Client: The target is a polymerase nucleotidyl transferase domain-containing protein from Eubacteriales: MSQNVKIYKENYENLPGRFIEKIEHDIRYLLERDIAGLKRVYLFGSCARGNVRSSSDVDLMVVTEQKISDRALAADIRWSLDEPINGVRTDVVYKNEASEGMQGVFENVVNREKKMILEVLG

The starting nanobody, numbered sequentially rather than by an antibody scheme: EVQLVESGGGLVQPGGSLTLSCAASGFTFSSYSTAWYRQAPGKKRELVAAILRGRSTIYMDSVKGRFTISRDNAKNSVYLQMNSLRAEDTAVYYCARKGKDTGFVDSWGQGTLVTVSS

Predicted starting complex, target first:
């Protein structure tokens, strides 16, 4: 499958450098894992709000066309992205296109603040 | 030289238990996250369980509640307690070390065979 992608650097470029470095690593990692049906990745949480502290994590929402059926891959990605780079760890939430627009208190908060950082264009 | 040596595999009946051990040498064990992977014939190698430097654990869904990963930094060892074993758990089990600051596995053991059969 062709990797025709767009990276939205404007949505994280004003963060402190060690968060930028971690986010760019995570994007590269996710692209290298060849995740079936990957459509987009959002930043949410303190990084998306722009109010990071020294102890803040990167929070990523990984959106696929269909729910990831390979549960070992899903777990493998989580433990891999938990690896700190310059003290920054990443937490991952998985959604598919059917669940991305669901309503609820938690979903409304995340949907309001999330910012796209990676989009697969085809 | 980095070495990861698995032991404890064998033949066990369904519903049985085994404990796998992985002895680590050639690196500062406490500074690395480690994991158990498995590979059944004709299938891709897959994560089973991981234990992070801070002792947080991650499990694939199919083993959650049945398997327990643990580590002993004084003995440079990581363990996998496997309970309620099923035929689908039959595989070669590999100990793995995650590369520091990369997120990718950079060292593998040679594996230990677990066969679950009546």
């Amino acid at each position: 499958m062709s990797q025709n992608v767009k990276i939205y650097k404007e949505n994280y470029e004003n963060l402190p450098g060690r968060f930028i470095e971690k986010i760019e690593h995570d994007i590269r990692y996710l692209l290298e894992r060849d995740i079936a049906g990957l459509k987009r990745v959002y930043l949410f949480g303190s990084c998306a709000r722009g109010n990071v502290r020294s102890s803040s994590d990167v929070d990523l929402m990984v959106v696929t066309e269909q729910k990831i059926s390979d549960r070992a891959l899903a777990a493998d990605i989580r433990w891999s992205l938990d690896e700190p780079i310059n003290g920054v760890r990443t937490d991952v939430v998985y959604k598919n296109e059917a669940s991305e627009g669901m309503q609820g208190v938690f979903e409304n908060v995340v949907n309001r603040e999330k910012k796209m950082i990676l989009e697969v264009l085809g | 030289e980095v070495q990861l040596v698995e032991s404890g595999g064998g033949l066990v009946q369904p519903g049985g238990s085994l404990t796998l051990s992985c002895a680590a040498s050639g690196f500062t064990f406490s500074s690395y996250s480690t994991a158990w992977y498995r590979q059944a014939p004709g299938k891709k190698r897959e994560l089973v369980a991981a234990i992070l430097r801070g002792r947080s654990t991650i499990y694939m869904d199919s083993v959650k509640g049945r398997f327990t990963i643990s580590r002993d930094n004084a003995k440079n060892s990581v363990y996998l307690q496997m309970n309620s074993l099923r035929a689908e758990d039959t595989a070669v089990y590999y100990c793995a070390r995650k590369g520091k600051d990369t997120g990718f596995v950079d060292s593998w053991g040679q594996g230990t065979l677990v066969t679950v059969s009546s």

Consultant: All structures and effects on binding here are computed predictions, not laboratory measurements.

Client: The first round is L52H. The binder's Leu52, in CDR2, rests against the target's Trp79 and Asp82. Is the variant predicted to bind worse than the start?

Consultant: Yes, worse, and His52 cannot be placed reliably. Histidine is more polar than leucine and probably covers the tryptophan less well. The start remains the baseline.

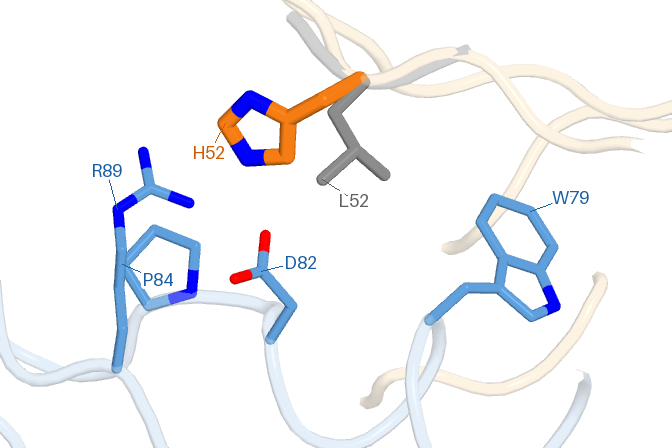
L52H laid onto the earlier pose, with the old side chain gray, the new one orange, and target residues Trp79, Asp82, Pro84 and Arg89 blue. Here and below, any dashes link polar atoms that lie close in one sampled model; the text counts only contacts that most of the models share.

Client: Say we put G99V into CDR3, where Gly99 just grazes the target's Glu83. Gain, loss or no real change?

Consultant: A predicted loss, with no dependable structure for the complex. So faint a contact doesn't explain it, though the loop may need glycine's backbone freedom.

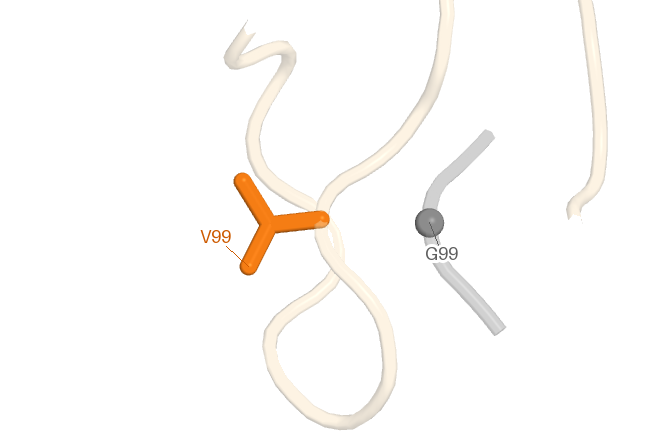
G99V, with no target residue close enough to be drawn.

Client: Lys98 in CDR3 lies against the target's Trp79 and Glu83, hydrogen-bonding to the former's backbone and forming a salt bridge with the latter. Tag K98H: better, worse or tie.

Consultant: Worse, by prediction, and the binding mode becomes uncertain. Histidine, shorter and mostly uncharged, presumably cannot replace those polar links.

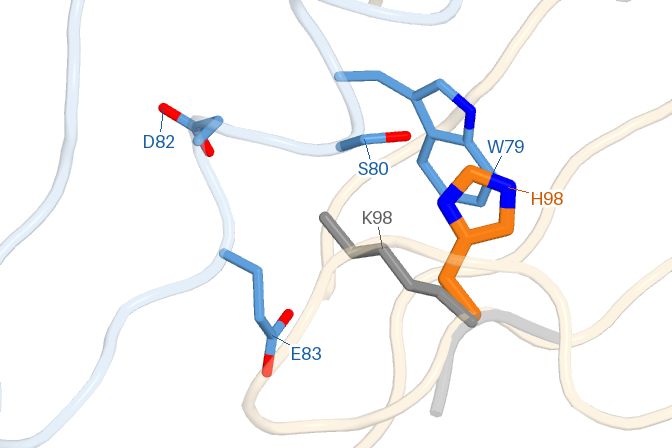
K98H laid onto the earlier pose, with target residues Trp79, Ser80, Asp82 and Glu83.

Client: Asp101 in CDR3 hydrogen-bonds through its backbone to the target's Glu83, with their negative charges close together. Is D101V worse than the baseline?

Consultant: Yes, it is predicted to be worse, and its position on the target is unclear. Removing a repulsion ought to help, so the contacts don't account for this.

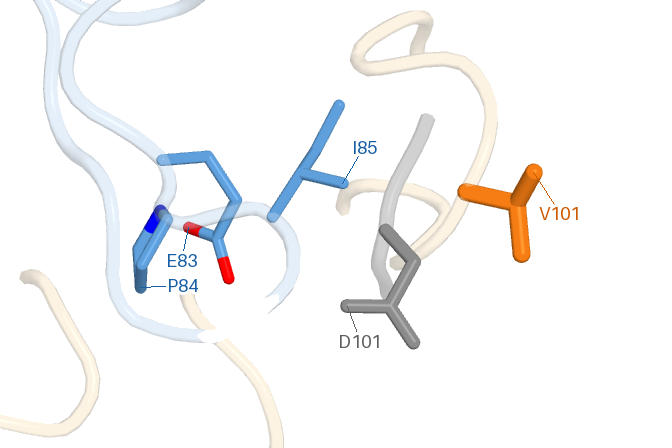
D101V beside target residues Glu83, Pro84 and Ile85.

Client: Suppose we make F104G in CDR3, where Phe104 leans on the target's Tyr29. Gain, loss or no real change?

Consultant: A computed loss, without a trustworthy pose. Glycine has no side chain, so it likely leaves that part of the target's helix uncovered.

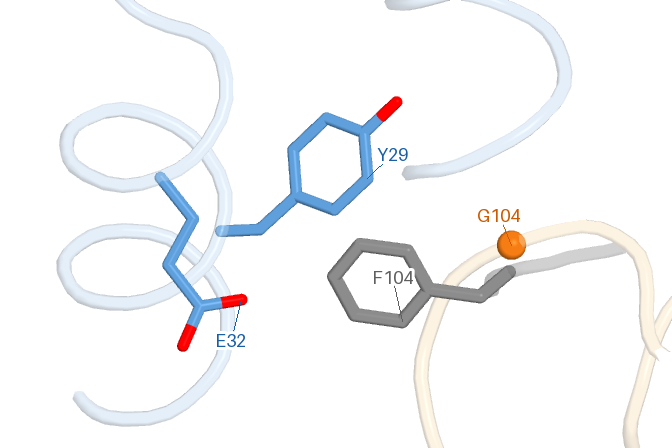
F104G laid onto the earlier pose, with target residues Tyr29 and Glu32.

Client: Arg53 in CDR2 forms a salt bridge with Glu83 and touches Pro84, both in a target loop. Is R53K better, worse or a tie?

Consultant: Better in the prediction, so it becomes the baseline. Lys53 keeps the salt bridge and leaves Pro84. Elsewhere, the binder's Val105 meets the target's Trp79, which loses its contact with binder Ser33 and its hydrogen bond with binder Tyr37. The binder's Leu52 also parts from target Asp82. Lysine may fit the bridge more comfortably, but these contacts don't clearly explain the gain.

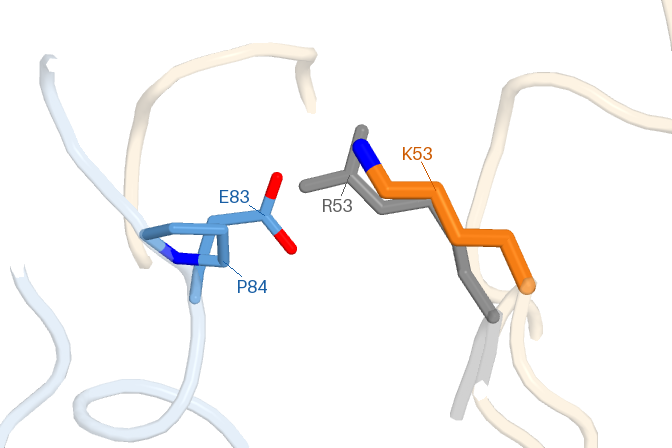
R53K beside target residues Glu83 and Pro84.

Client: In this baseline, Ile58 of CDR2 touches the target's Trp79. Does I58F bind worse?

Consultant: No, it is predicted to bind far better, and it joins R53K in the baseline. Phe58 spreads across the target's Arg78, Trp79 and Asp82, so the broad ring probably covers the end of that helix more fully.

The surroundings adjust too. Binder Ser33 hydrogen-bonds to target Glu83, binder Tyr37 regains its bond to Trp79, and binder Leu52 returns to Asp82. The binder's Asp101 no longer holds its charge near Glu83, and its Val105 leaves Trp79.

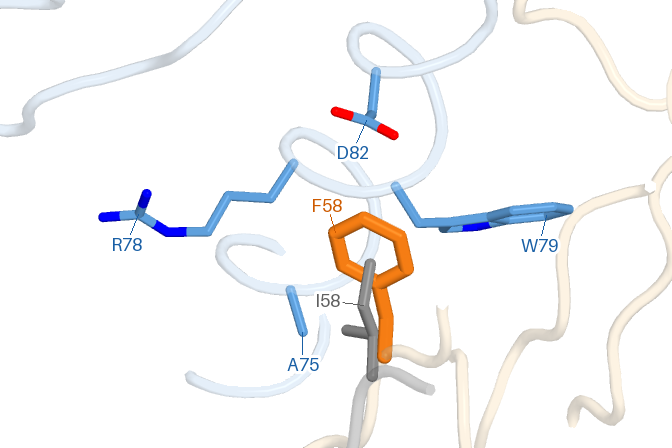
I58F with target residues Ala75, Arg78, Trp79 and Asp82.

Client: Say we introduce A35D in CDR1, where Ala35 sits against the target's Trp79. Gain, loss or no real change?

Consultant: A large predicted loss, with no reliable placement. The likely cost is forcing a bigger, charged group against the tryptophan, where it would have to shed its water.

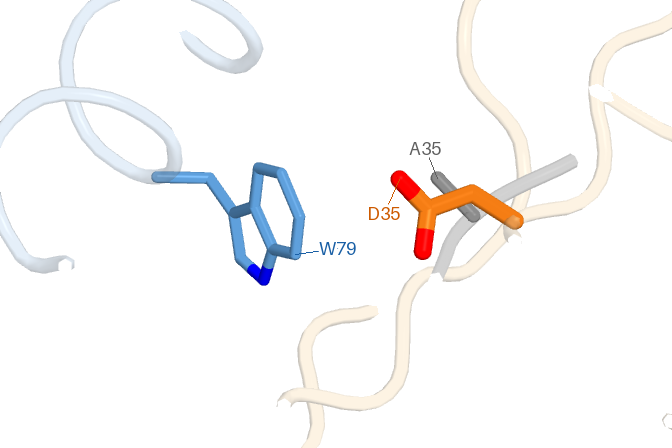
A35D beside the target's Trp79.

Client: K98F replaces the CDR3 lysine that contacts the target's Trp79, bonds to its backbone and pairs with Glu83. Better, worse or tie?

Consultant: Far worse, as modelled, and the new contacts can't be read with confidence. Phenylalanine offers neither a charge nor a side-chain hydrogen bond. Together with the histidine result, this suggests the site needs a long, positive side chain.

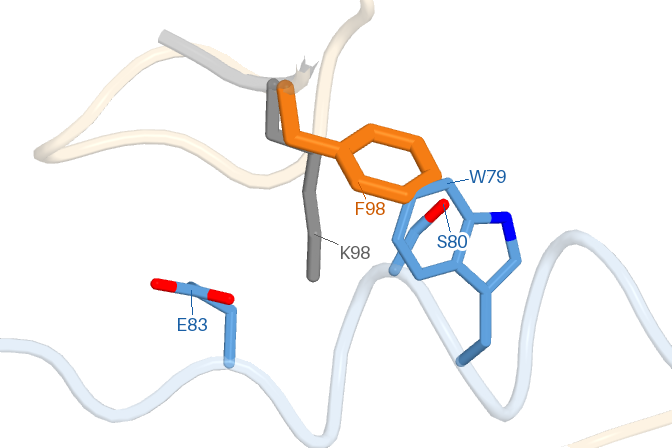
K98F laid onto the earlier pose, with target residues Trp79, Ser80 and Glu83.

Client: The binder's Phe104 now lies against both Tyr29 and Glu32 of the target. Is F104S worse than the baseline?

Consultant: Yes, predicted binding is far worse. Ser104 only brushes Tyr29. The hydrogen bond from binder Ser33 to target Glu83 goes, as does that from binder Gly103 to target His25, and binder Thr102 switches to bonding His25 through its backbone. The ring probably both covers the helix and steadies CDR3.

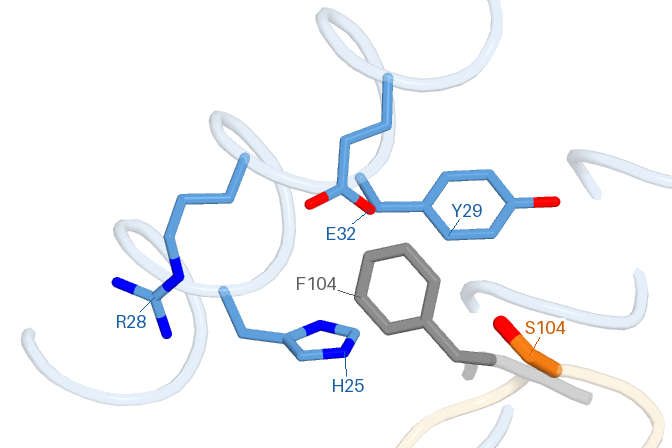
F104S with target residues His25, Arg28, Tyr29 and Glu32.

Client: And if F104K replaces that same ring against the target's Tyr29 and Glu32? Gain, loss or no real change?

Consultant: A large loss is predicted, and the complex is poorly defined. Lysine could in principle pair with Glu32, but like glycine and serine it seems a poor substitute for a flat hydrophobic surface.

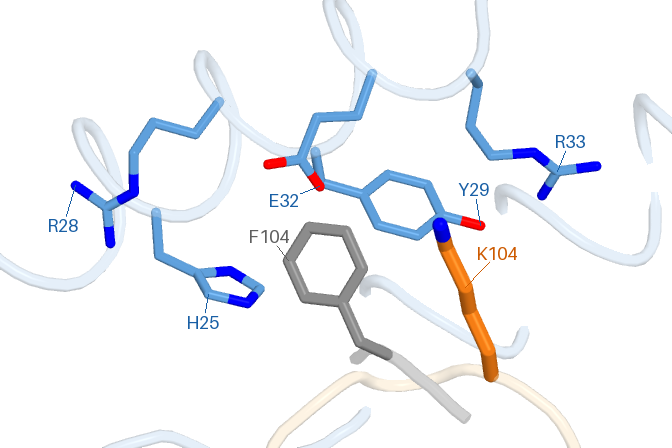
F104K with target residues His25, Arg28, Tyr29, Glu32 and Arg33.

Client: Ser33 in CDR1 hydrogen-bonds to the target's Glu83. How would you tag S33G: better, worse or tie?

Consultant: Far worse in the prediction, with no convincing pose. Losing the hydroxyl presumably costs that bond, and glycine may also loosen the backbone.

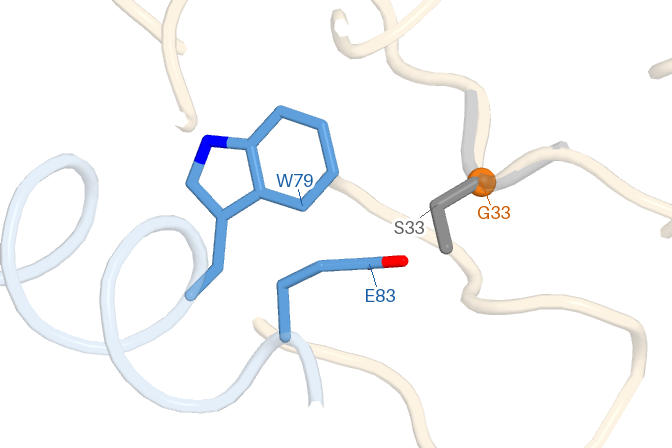
S33G laid onto the earlier pose, with target residues Trp79 and Glu83.

Client: L52Y swaps the CDR2 leucine lying on the target's Trp79 and Asp82. Is it worse than the baseline?

Consultant: No, it is predicted to be about equivalent, and Leu52 stays. Tyr52 keeps both contacts, reaches target Glu83, and hydrogen-bonds to Asp82 and the Trp79 backbone. The binder's Met60 and Phe104 pick up target Ala75 and Arg33 respectively, while its Tyr37 and Glu46 lose their packing against Trp79 and Ala72. These changes may cancel. Tyrosine perhaps supplies hydrophobic cover that histidine lacks, although the two swaps start from different baselines.

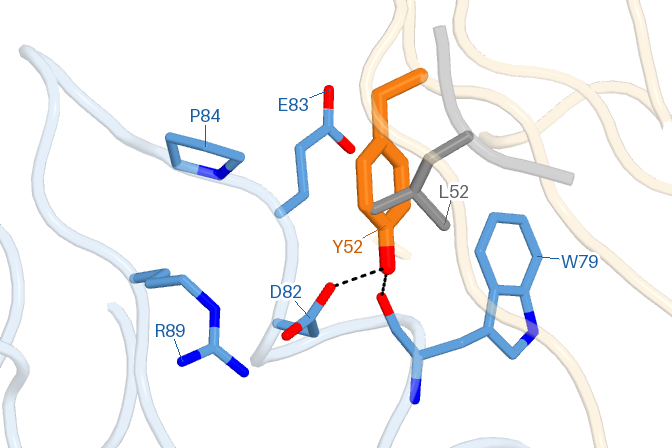
L52Y with target residues Trp79, Asp82, Glu83, Pro84 and Arg89.

Client: Gly103 in CDR3 hydrogen-bonds through its backbone to the target's His25 and Ser80. Say we make G103Y. Gain, loss or no real change?

Consultant: A large computed loss. Tyr103 keeps the Ser80 bond, loses the one to His25, and bonds to the target's Lys22 and Asp26 while touching a broad patch that includes Tyr29, Leu81 and Ile85. Yet the binder's framework residues Tyr37 and Met60 lose their packing against target Trp79 and Ala72. The bulky ring may lever the binder out of its seat, so more local contact need not help.

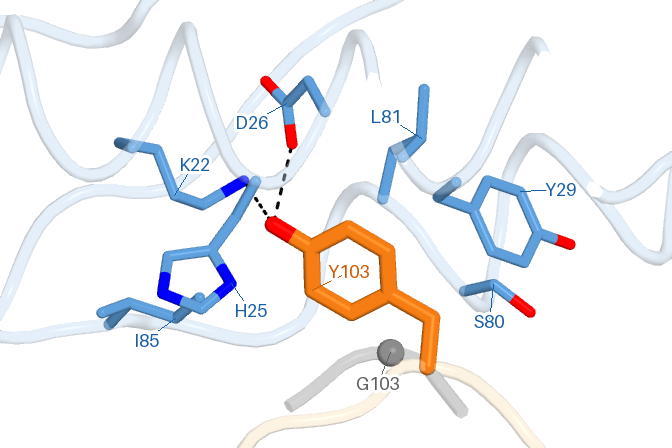
G103Y with target residues Lys22, His25, Asp26, Tyr29, Ser80, Leu81 and Ile85.

Client: The binder's Asp101 now only skims the target's Glu83, Pro84 and Ile85. Tag D101Q: better, worse or tie.

Consultant: Far worse, by prediction, with an uncertain pose. Again the contacts offer no explanation. Since valine also loses, aspartate may help shape CDR3 itself.

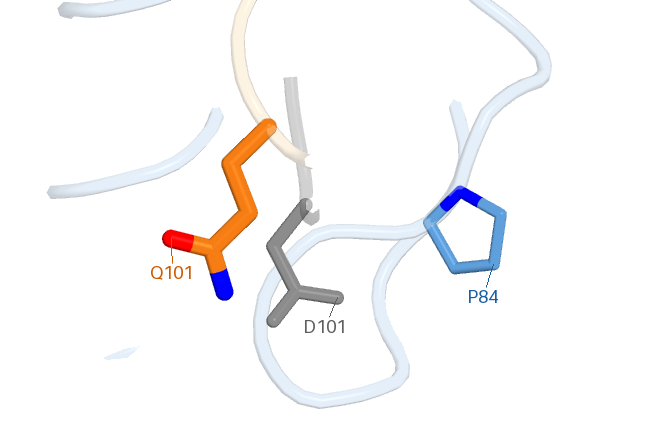
D101Q beside the target's Pro84.

Client: G103S changes the CDR3 glycine whose backbone bonds to the target's His25 and Ser80. Is it worse than the baseline?

Consultant: No, it is predicted to be better, and the swap is kept. Ser103 holds His25 through both backbone and hydroxyl, bonds to the Ser80 backbone, and nestles against those residues and target Tyr29. Binder Phe104 gains contact with His25, while binder Thr102 loses its bond to it. Serine seems small enough to link the target's helices without the displacement seen with tyrosine.

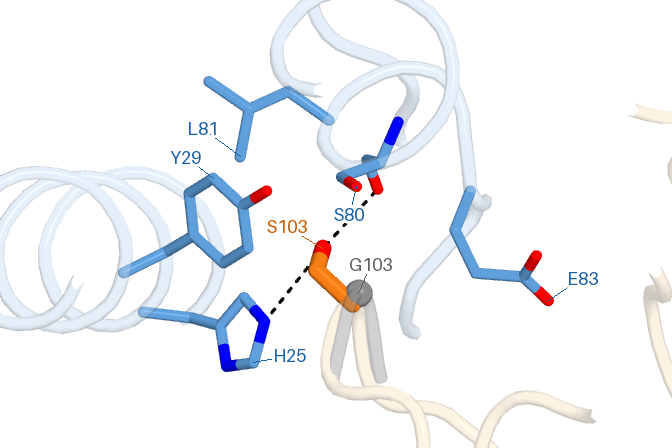
G103S with target residues His25, Tyr29, Ser80, Leu81 and Glu83.

Client: Which design comes out best overall?

Consultant: R53K/I58F/G103S, which is predicted to bind far better than the start and has a confidently modelled interface: EVQLVESGGGLVQPGGSLTLSCAASGFTFSSYSTAWYRQAPGKKRELVAAILKGRSTFYMDSVKGRFTISRDNAKNSVYLQMNSLRAEDTAVYYCARKGKDTSFVDSWGQGTLVTVSS

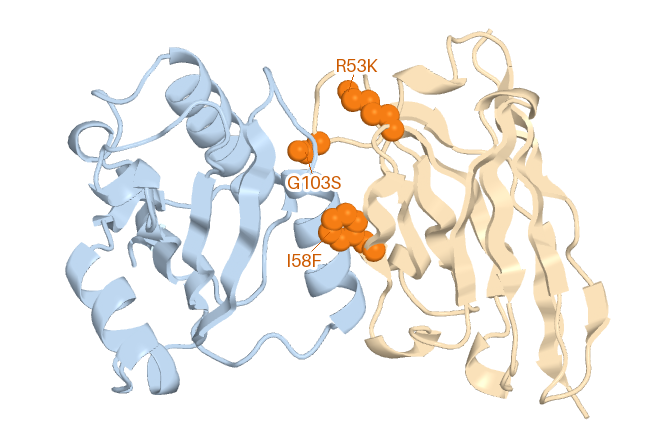
The whole final complex, with the target pale blue, the binder pale orange and the R53K/I58F/G103S side chains as orange spheres.

Client: What does this target want from a binder?

Consultant: The predictions favor a mostly hydrophobic cradle around the target's Trp79, built from the binder's Ala35, Tyr37, Leu47, Ala50, Leu52 and Phe58. Position 35 prefers small, neutral alanine to aspartate, 58 benefits from an aromatic ring, and 52 accepts leucine or tyrosine.

Beside that cradle, they favor polar partners for the target's Glu83: a hydroxyl at binder position 33 and lysines at 53 and 98. Against the target helix bearing His25 and Tyr29, they favor a small hydrogen-bonding residue at binder position 103 and phenylalanine at 104. The framework adds salt bridges from Lys44 and Asp61 to the target's Asp70 and Arg71, though no swap tests them.

The changes to avoid in the binder, on these predictions, are charge at 35, histidine at 52, loss of the charge at 98, bulk at 103, and removal of the hydroxyl at 33 or the ring at 104. They also favor keeping its Gly99 and Asp101, however little those residues touch the target.